The target is the DUF3427 domain-containing protein from Arthrobacter.

Target sequence: MCAETATDAFFVTLEKDEKERAASIMYKDYAMSPEVFHWESQNATSPESVTGQRYINHKSLGSKVLLFTRRRQRDENGMTMPYTCLGQLDYVSHSGSKPVGIVWKLHRAMPADVYVEASAVAQ

Starting nanobody, numbered sequentially along the chain: QVQLVESGGGLVQSGDSLRLSCTASGRTSSILKMGWYRQAPGKRRELVADIESNGRIIYADSVKGRFTISRDNTKDTVYLQMNSLKPEDTAVYYCNALDSKDIKEYWGKGTQVTVSS

This is the structural model for those sequences.
């Protein structure tokens, strides 16, 4: 996280591993459409917290939010997979607290293969 | 543009049930989710429940097991079945929708729910 800068960056592994699935984490981060992505904050973040307010009010603060995704943490050989930058996000709405869930609009639609992967994890 | 009209609010006693409905009109084919928020006096507006176009449902922890969100076959109308109501459920309940074409939220005017002890 780029705290106290003009840019926040989110790094999302779309397909959760076995431990994360057992903890019901797999529904946190997913695509709702090619242009709309749901994301959950870290557990300590609330809408009222400094960090939460920075995300919610990022446009009025003049800061950017970037989304990076990867399909899974490790490939078939156990090597760490790289992230793909999906570009800038704009805040749309939020719900909950600790963690807060935020609906983000992408400036550019996700590539089709990324969208298929990101929407499948919500099913 | 999307228009949302709520109905079903009212005054009930603790332990009673109430069913809210919200009907969307206008350009509804691109709605990504519809749901319910509530706001009690002196508190911030909070999510109660929503249902996404793919069928995923989210509930606030405070209402899980008591409230049920559903929608009709057209997906233009959503319902909130509120069972085992408590005084702390007293609030104005707002229908909300997110449209994918303009990526904007739309809100109803709200319906009052009052639960007396």
């Amino acid at each position: 996280m780029c705290a106290e800068t003009a840019t926040d960056a989110f790094f999302v592994t779309l397909e959760k591993d076995e431990k994360e699935r057992a903890a019901s984490i797999m529904y946190k981060d997913y695509a709702m459409s090619p242009e709309v992505f749901h994301w959950e904050s870290q557990n300590a973040t609330s809408p009222e917290s400094v960090t939460g307010q920075r995300y919610i009010n990022h446009k009025s603060l003049g800061s950017k939010v970037l989304l990076f995704t990867r399909r899974r943490q490790r490939d078939e050989n156990g090597m760490t997979m790289p992230y793909t930058c999906l570009g800038q996000l704009d805040y749309v709405s939020h719900s909950g607290s600790k963690p807060v869930g935020i609906v983000w609009k992408l400036h550019r639609a996700m590539p089709a293969d990324v969208y298929v992967e990101a929407s499948a994890v919500a099913q | 543009q999307v228009q949302l009209v709520e109905s079903g609010g009212g005054l009930v006693q603790s332990g009673d049930s109430l069913r809210l409905s919200c009907t969307a009109s206008g350009r509804t084919s691109s709605i990504l989710k519809m749901g319910w928020y509530r706001q009690a006096p002196g508190k911030r507006r909070e999510l109660v429940a929503d249902i996404e176009s793919n069928g995923r449902i989210i509930y606030a922890d405070s209402v899980k097991g008591r409230f049920t969100i559903s929608r009709d076959n057209t997906k233009d109308t959503v319902y909130l079945q509120m069972n085992s109501l408590k005084p702390e459920d007293t609030a104005v309940y707002y229908c909300n929708a997110l449209d994918s074409k303009d990526i904007k939220e739309y809100w109803g005017k709200g319906t009052q729910v009052t639960v007396s002890s």

None of these binders was made or tested in a laboratory, so every structure and outcome is a prediction.

The first design combined K33R in the binder's CDR1 with E52K and S53T in CDR2, and it scored below the starting nanobody. K33 had rested against target M32, while E52 had touched M32 and hydrogen-bonded to target Y30. S53 had no steady partner. The variant could not be placed reliably. Reversing the charge at 52 may have disrupted the bond to Y30, but no change was isolated.

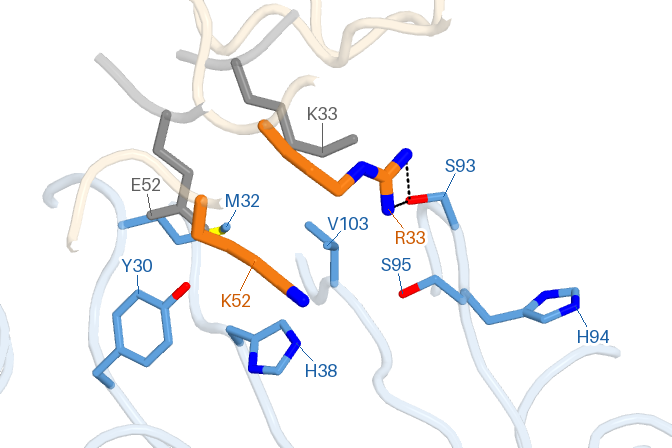
E52K and K33R near target Y30, M32, H38 and S93, with old side chains gray, new ones orange and target residues blue. Only one of the repeated predictions is pictured each time, with dashes for its possible hydrogen bonds; the description keeps to bonds found in a majority of the models.

R56Y, alone in CDR2, also scored below the start. The arginine had lain against target Y27 and Y30. Tyrosine might seem a natural neighbor for those rings, but the prediction settled on no clear binding mode, leaving the loss unexplained.

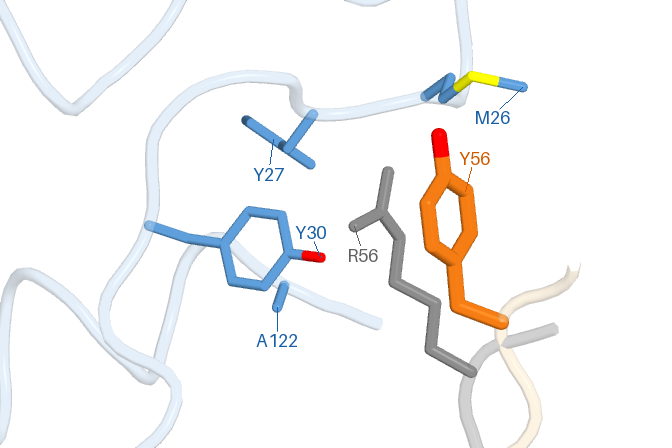
R56Y beside target M26, Y27, Y30 and A122.

Combining E52L and R56Y with I103Q in CDR3 gave a score below the start. Binder I103 had leaned on target V36 and K105, and a polar amide may suit that partly greasy surface poorly. The placement was uncertain, however, and R56Y had already lost by itself.

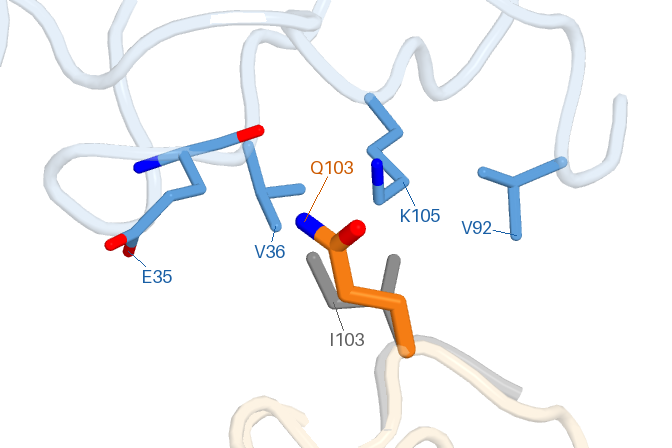
I103Q overlaid on the earlier pose, near target E35, V36, V92 and K105.

With K33W, R56I and E105Y, the design scored below the start. Binder E105, in CDR3, had hydrogen-bonded to target S93. Three charged interface residues became largely hydrophobic at once, and no dependable complex emerged to show which mattered.

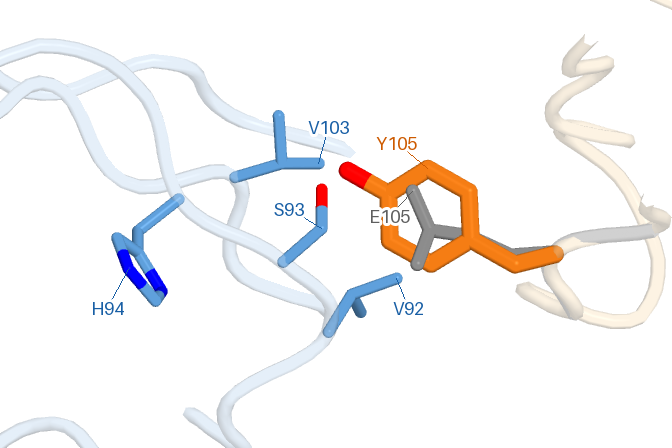
E105Y overlaid on the earlier pose, near target V92, S93, H94 and V103.

E52L, I57T and E105D together scored above the start and became the best design so far. The binder shifted on the target. L52 gave up the glutamate's contacts with target Y30 and settled against M32 and H38, plausible partners for a nonpolar side chain. T57, in CDR2, had no steady contact, like the isoleucine before it, and the shorter D105 only grazed target S93.

Elsewhere, binder K33 reached target V103, D50 hydrogen-bonded to target S95, and the backbone of S53 bonded to target Y30. Binder L32 left target S33, and framework R44 lost its salt bridge to target E48. The gain belonged to the whole set, and all three changes were carried forward.

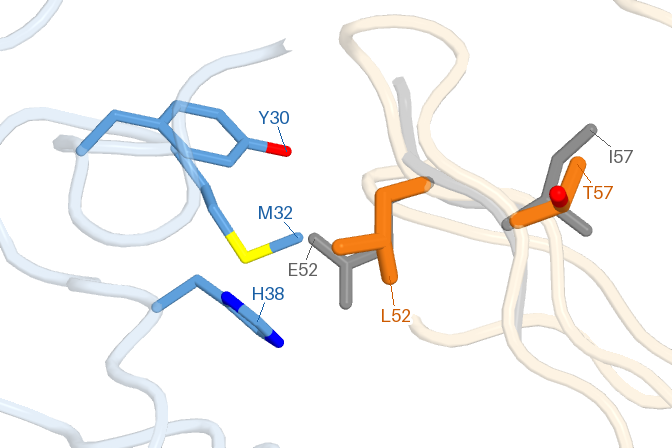
E52L and I57T near target Y30, M32 and H38, with the old binder overlaid on the new pose.

A design carrying L32I, L52Y and R56Y scored far below this new best. L32, in CDR1, had covered target M32 and V36. In the shifted pose, binder R56 had hydrogen-bonded to the backbone of target M26 and formed a salt bridge with E40, despite lying near the positive K28. Tyrosine cannot keep that bridge and might also be too bulky at 52, though the model gave no trustworthy arrangement to inspect.

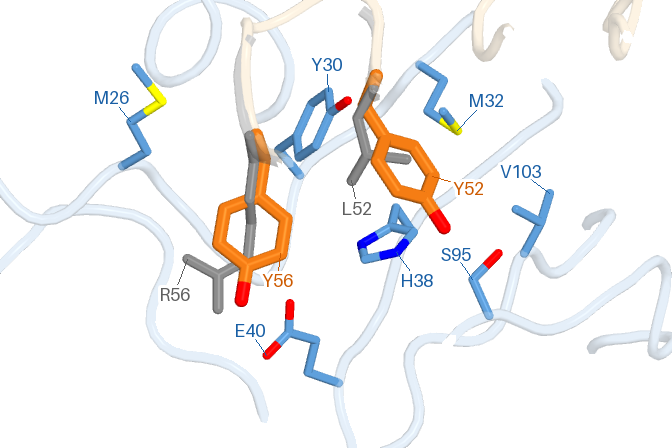
R56Y and L52Y overlaid on the earlier pose, near target M26, Y30, M32, H38 and E40.

L32W, N54T and I58E likewise landed far below the best design so far. In CDR2, N54 had touched target Y30 and made hydrogen bonds involving Y27 and Y30, while I58 had rested on target S95. The variant's position was unresolved. A large ring at 32, a shorter side chain at 54 or a new charge at 58 could each have interfered.

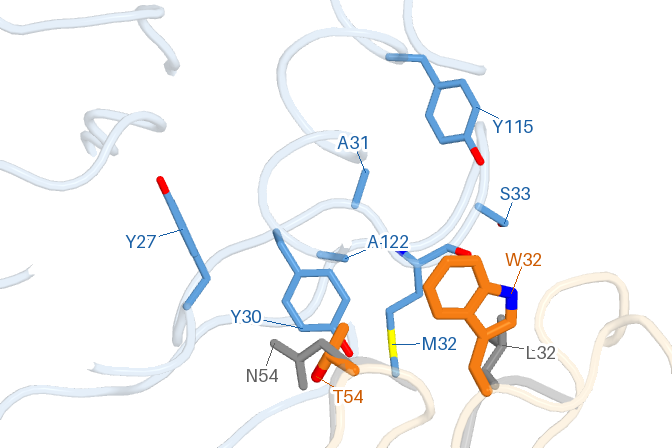
N54T and L32W overlaid on the earlier pose, near target Y27, Y30, M32 and S33.

The next design, with L32E, L52W and N54L, scored below the best design so far. It put a charge where binder L32 had met target M32 and V36, enlarged the residue facing target H38, and removed the amide at 54. Any of these might have spoiled the fit, and the docking was too uncertain to distinguish them.

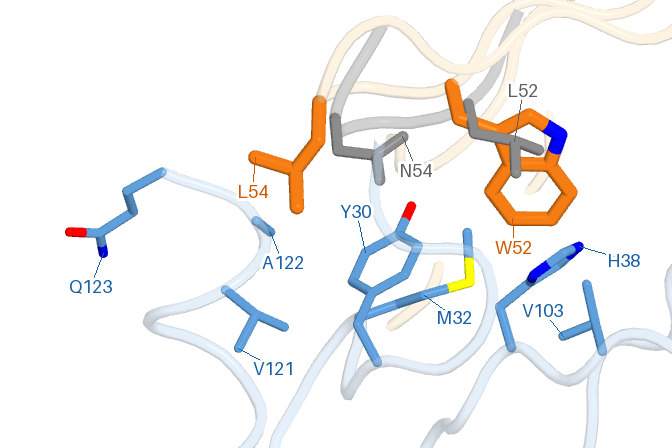
L52W and N54L overlaid on the earlier pose, near target Y30, M32, H38 and A122.

Three CDR2 changes, L52A, G55R and R56K, sent the score far below the best design so far. Alanine offered less surface to target M32 and H38, and arginine replaced a flexible glycine that had only brushed target M26. Lysine kept the charge at 56 but has fewer ways to hydrogen-bond. No reliable complex was predicted.

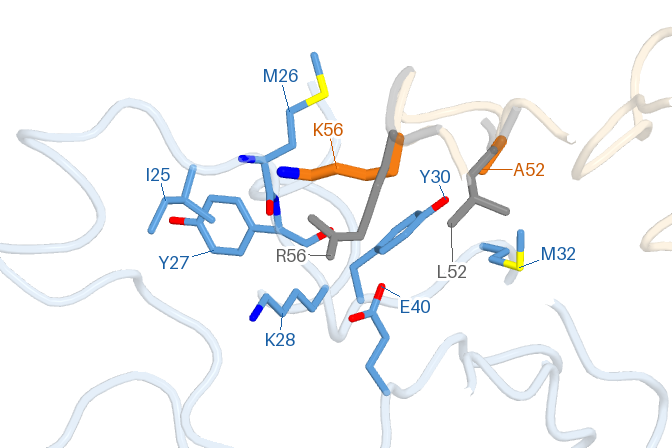
R56K and L52A overlaid on the earlier pose, near target M26, K28, Y30, M32 and E40.

S100T, a single change in CDR3, scored far below the best design so far. The serine had made only glancing contact with target S33, yet one added methyl group left the binder without a clear placement. The contacts did not explain so large an effect.

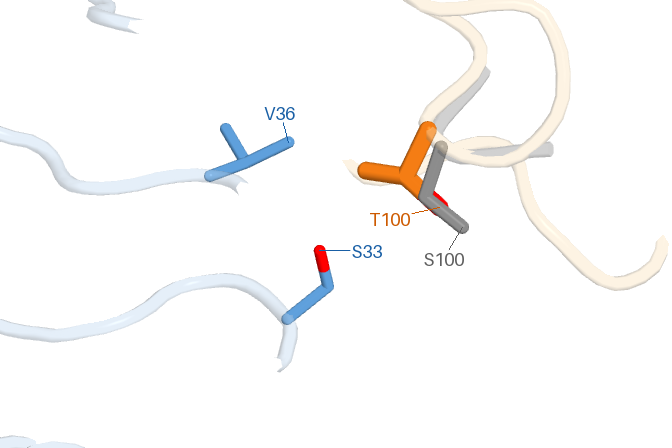
S100T beside target S33 and V36.

I103L alone scored far above the best design so far and was kept. Both isoleucine and leucine lay against target V92 and K105, so the partners did not account for the gain. Leucine branches one carbon farther from the backbone, which may have let it fit better between the valine and the lysine's hydrocarbon stem.

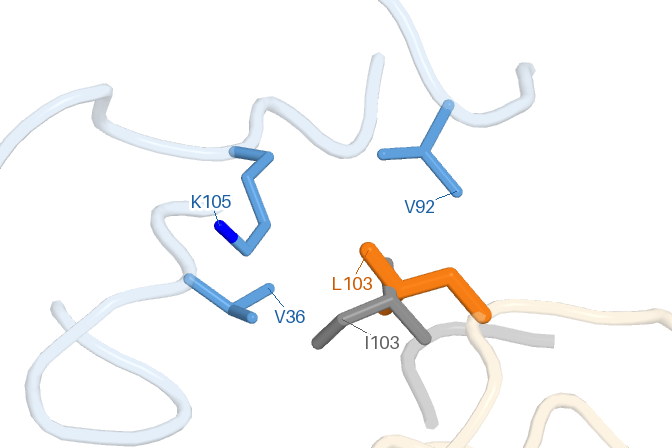
I103L beside target V36, V92 and K105.

Changing CDR2 through N54Q, R56S and I58V produced a score far below the new best. The binder adopted a different pose. Q54 and S56 had no steady partners, so the hydrogen bonds to target M26, Y27 and Y30 and the salt bridge to E40 made by their predecessors were gone. V58 now touched target Y115. The loop appeared to have lost its anchorage around Y30.

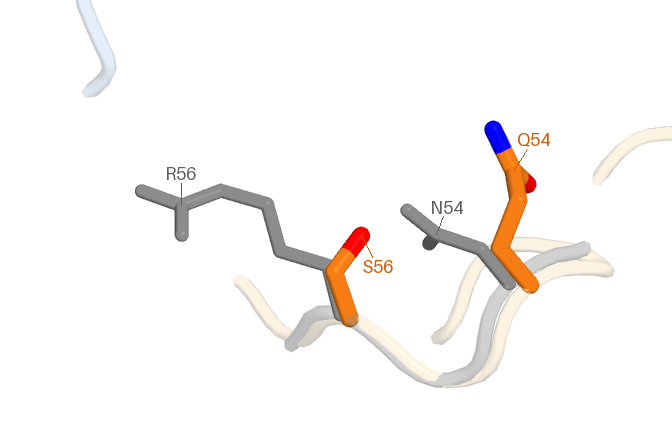
N54Q and R56S, with the old binder overlaid on the new pose and no target residue close enough to draw.

K33R, R56W and I58T together scored far below the best design so far. R33 left target V103 to touch S95 and hydrogen-bond to S93. W56 traded the arginine's bonds to target M26 and E40 for a place against K28, Y30 and A122, while T58 just brushed K28. Binder L98 and D105 gained contacts with target S93, but S53 lost its hydrogen bonds to target Y30 and L47 left target S95. Those losses may have outweighed the gains.

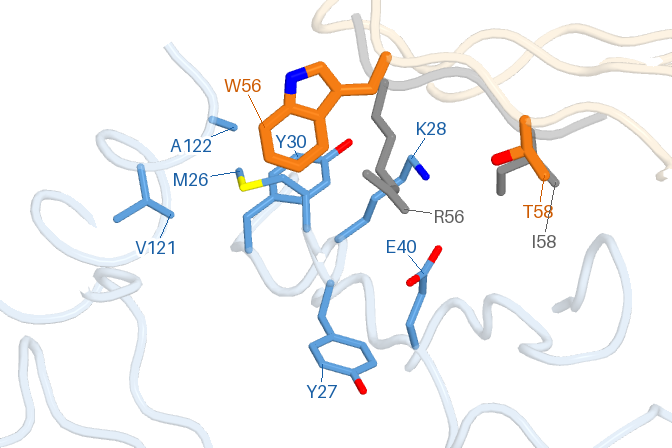
R56W and I58T near target M26, K28, Y30, E40 and A122.

On its own, K33R also fell far below the best design so far. The lysine had rested on target V103, and with arginine the complex could not be modelled convincingly. Keeping the positive charge was not enough in this setting.

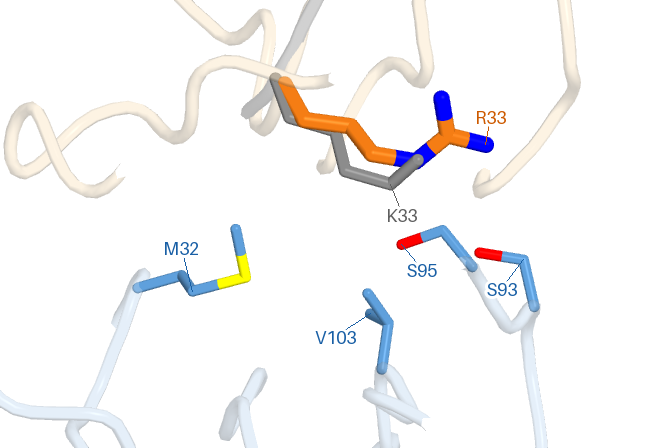
K33R overlaid on the earlier pose, near target M32, S93, S95 and V103.

S30G in CDR1, together with K33R and R56W, scored above the best design so far, and all three were kept. Binder position 30 had no steady target contact before or after. R33 hydrogen-bonded to target S93. W56 gave up the salt bridge to target E40 and spread across K28, Y30, V121, A122 and Q123, a broad surface suited to its large, flat ring.

Binder I58 gained contact with target K28, L98 reached target S93, and L47 moved from target S95 to G96. Meanwhile, L32 left target V36 and N54 lost its bond to the backbone of target Y27. The earlier design containing K33R and R56W had carried I58T and lacked S30G. Keeping isoleucine, adding glycine's flexibility, or both may therefore have made the difference.

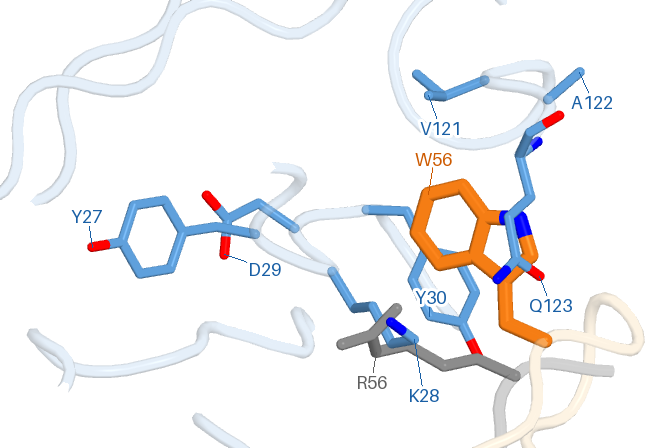
R56W near target Y27, K28, Y30, V121, A122 and Q123.

The single change N54Y scored far below that design. Tyrosine kept the asparagine's contact with target Y30 and added A122, while binder R33 gained a contact with target S95. More contact thus came with a worse prediction. Since every design replacing N54 had lost, asparagine's shape or backbone preferences may have suited this loop, though only this design isolated the position.

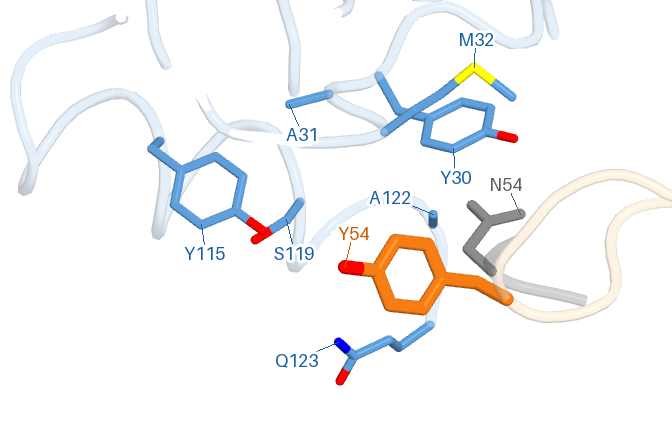
N54Y near target Y30, M32, Y115, A122 and Q123.

With R33E, L52I and L103M, the score dropped far below the best design so far. R33E reversed the charge of a residue bonded to target S93. The other changes reshaped the leucines lying against target K28, Y30 and H38, and against V92 and K105. The binding mode became uncertain, and no single cause could be assigned.

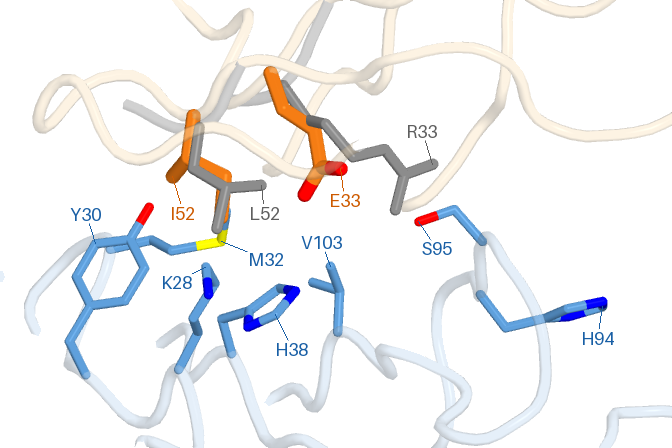
L52I and R33E overlaid on the earlier pose, near target K28, Y30, H38 and S95.

T57K, L98I and D105L gave a score far below the best design so far. Binder T57 had only skimmed target K28, where a lysine could bring like charges together. In CDR3, L98 had covered target S93 and V103, and D105 had made a hydrogen bond to S93 that leucine's side chain cannot make. These remained possible causes, since the variant found no well-defined position.

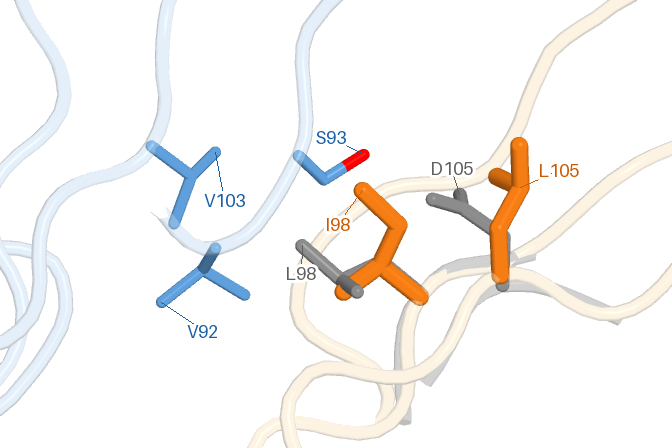
L98I and D105L overlaid on the earlier pose, near target V92, S93 and V103.

The best design overall carried S30G, K33R, E52L, R56W, I57T, I103L and E105D. It scored far above the starting nanobody, with a confidently predicted interface.

Final sequence: QVQLVESGGGLVQSGDSLRLSCTASGRTSGILRMGWYRQAPGKRRELVADILSNGWTIYADSVKGRFTISRDNTKDTVYLQMNSLKPEDTAVYYCNALDSKDLKDYWGKGTQVTVSS

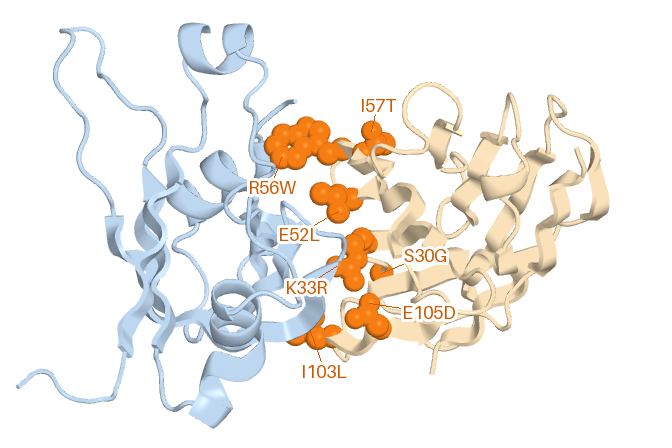
The final complex, with the target pale blue, the binder pale orange and side chains that differ from the start as orange spheres.

The predictions favor a binder that covers two patches on this target. Around target K28 and Y30, they favor CDR2 with leucine at 52, which also reaches H38, and tryptophan at 56, which extends to V121 through Q123. Binder S53 supplies hydrogen bonds to Y30, N54 sits against that ring, and I58 meets K28. Nearby, binder L32 covers target M32.

Along the target strands bearing V92, S93, S95, V103 and K105, the predictions favor leucines beside polar partners. Binder L103, the only change that improved the score alone, meets V92 and K105, and L98 meets S93 and V103. Binder R33 and D105 hydrogen-bond to S93, and D50 to S95. From the framework, L47 touches target G96 and R44 again forms a salt bridge with target E48.

The predictions disfavor tyrosine at binder position 54 and threonine at 100, and every design with tyrosine at 56 lost. Replacing L32, L52 or I58 also fared poorly, though always alongside other changes. R33 and W56 were favored only together, with G30 and I58 present, so they are best treated as a set.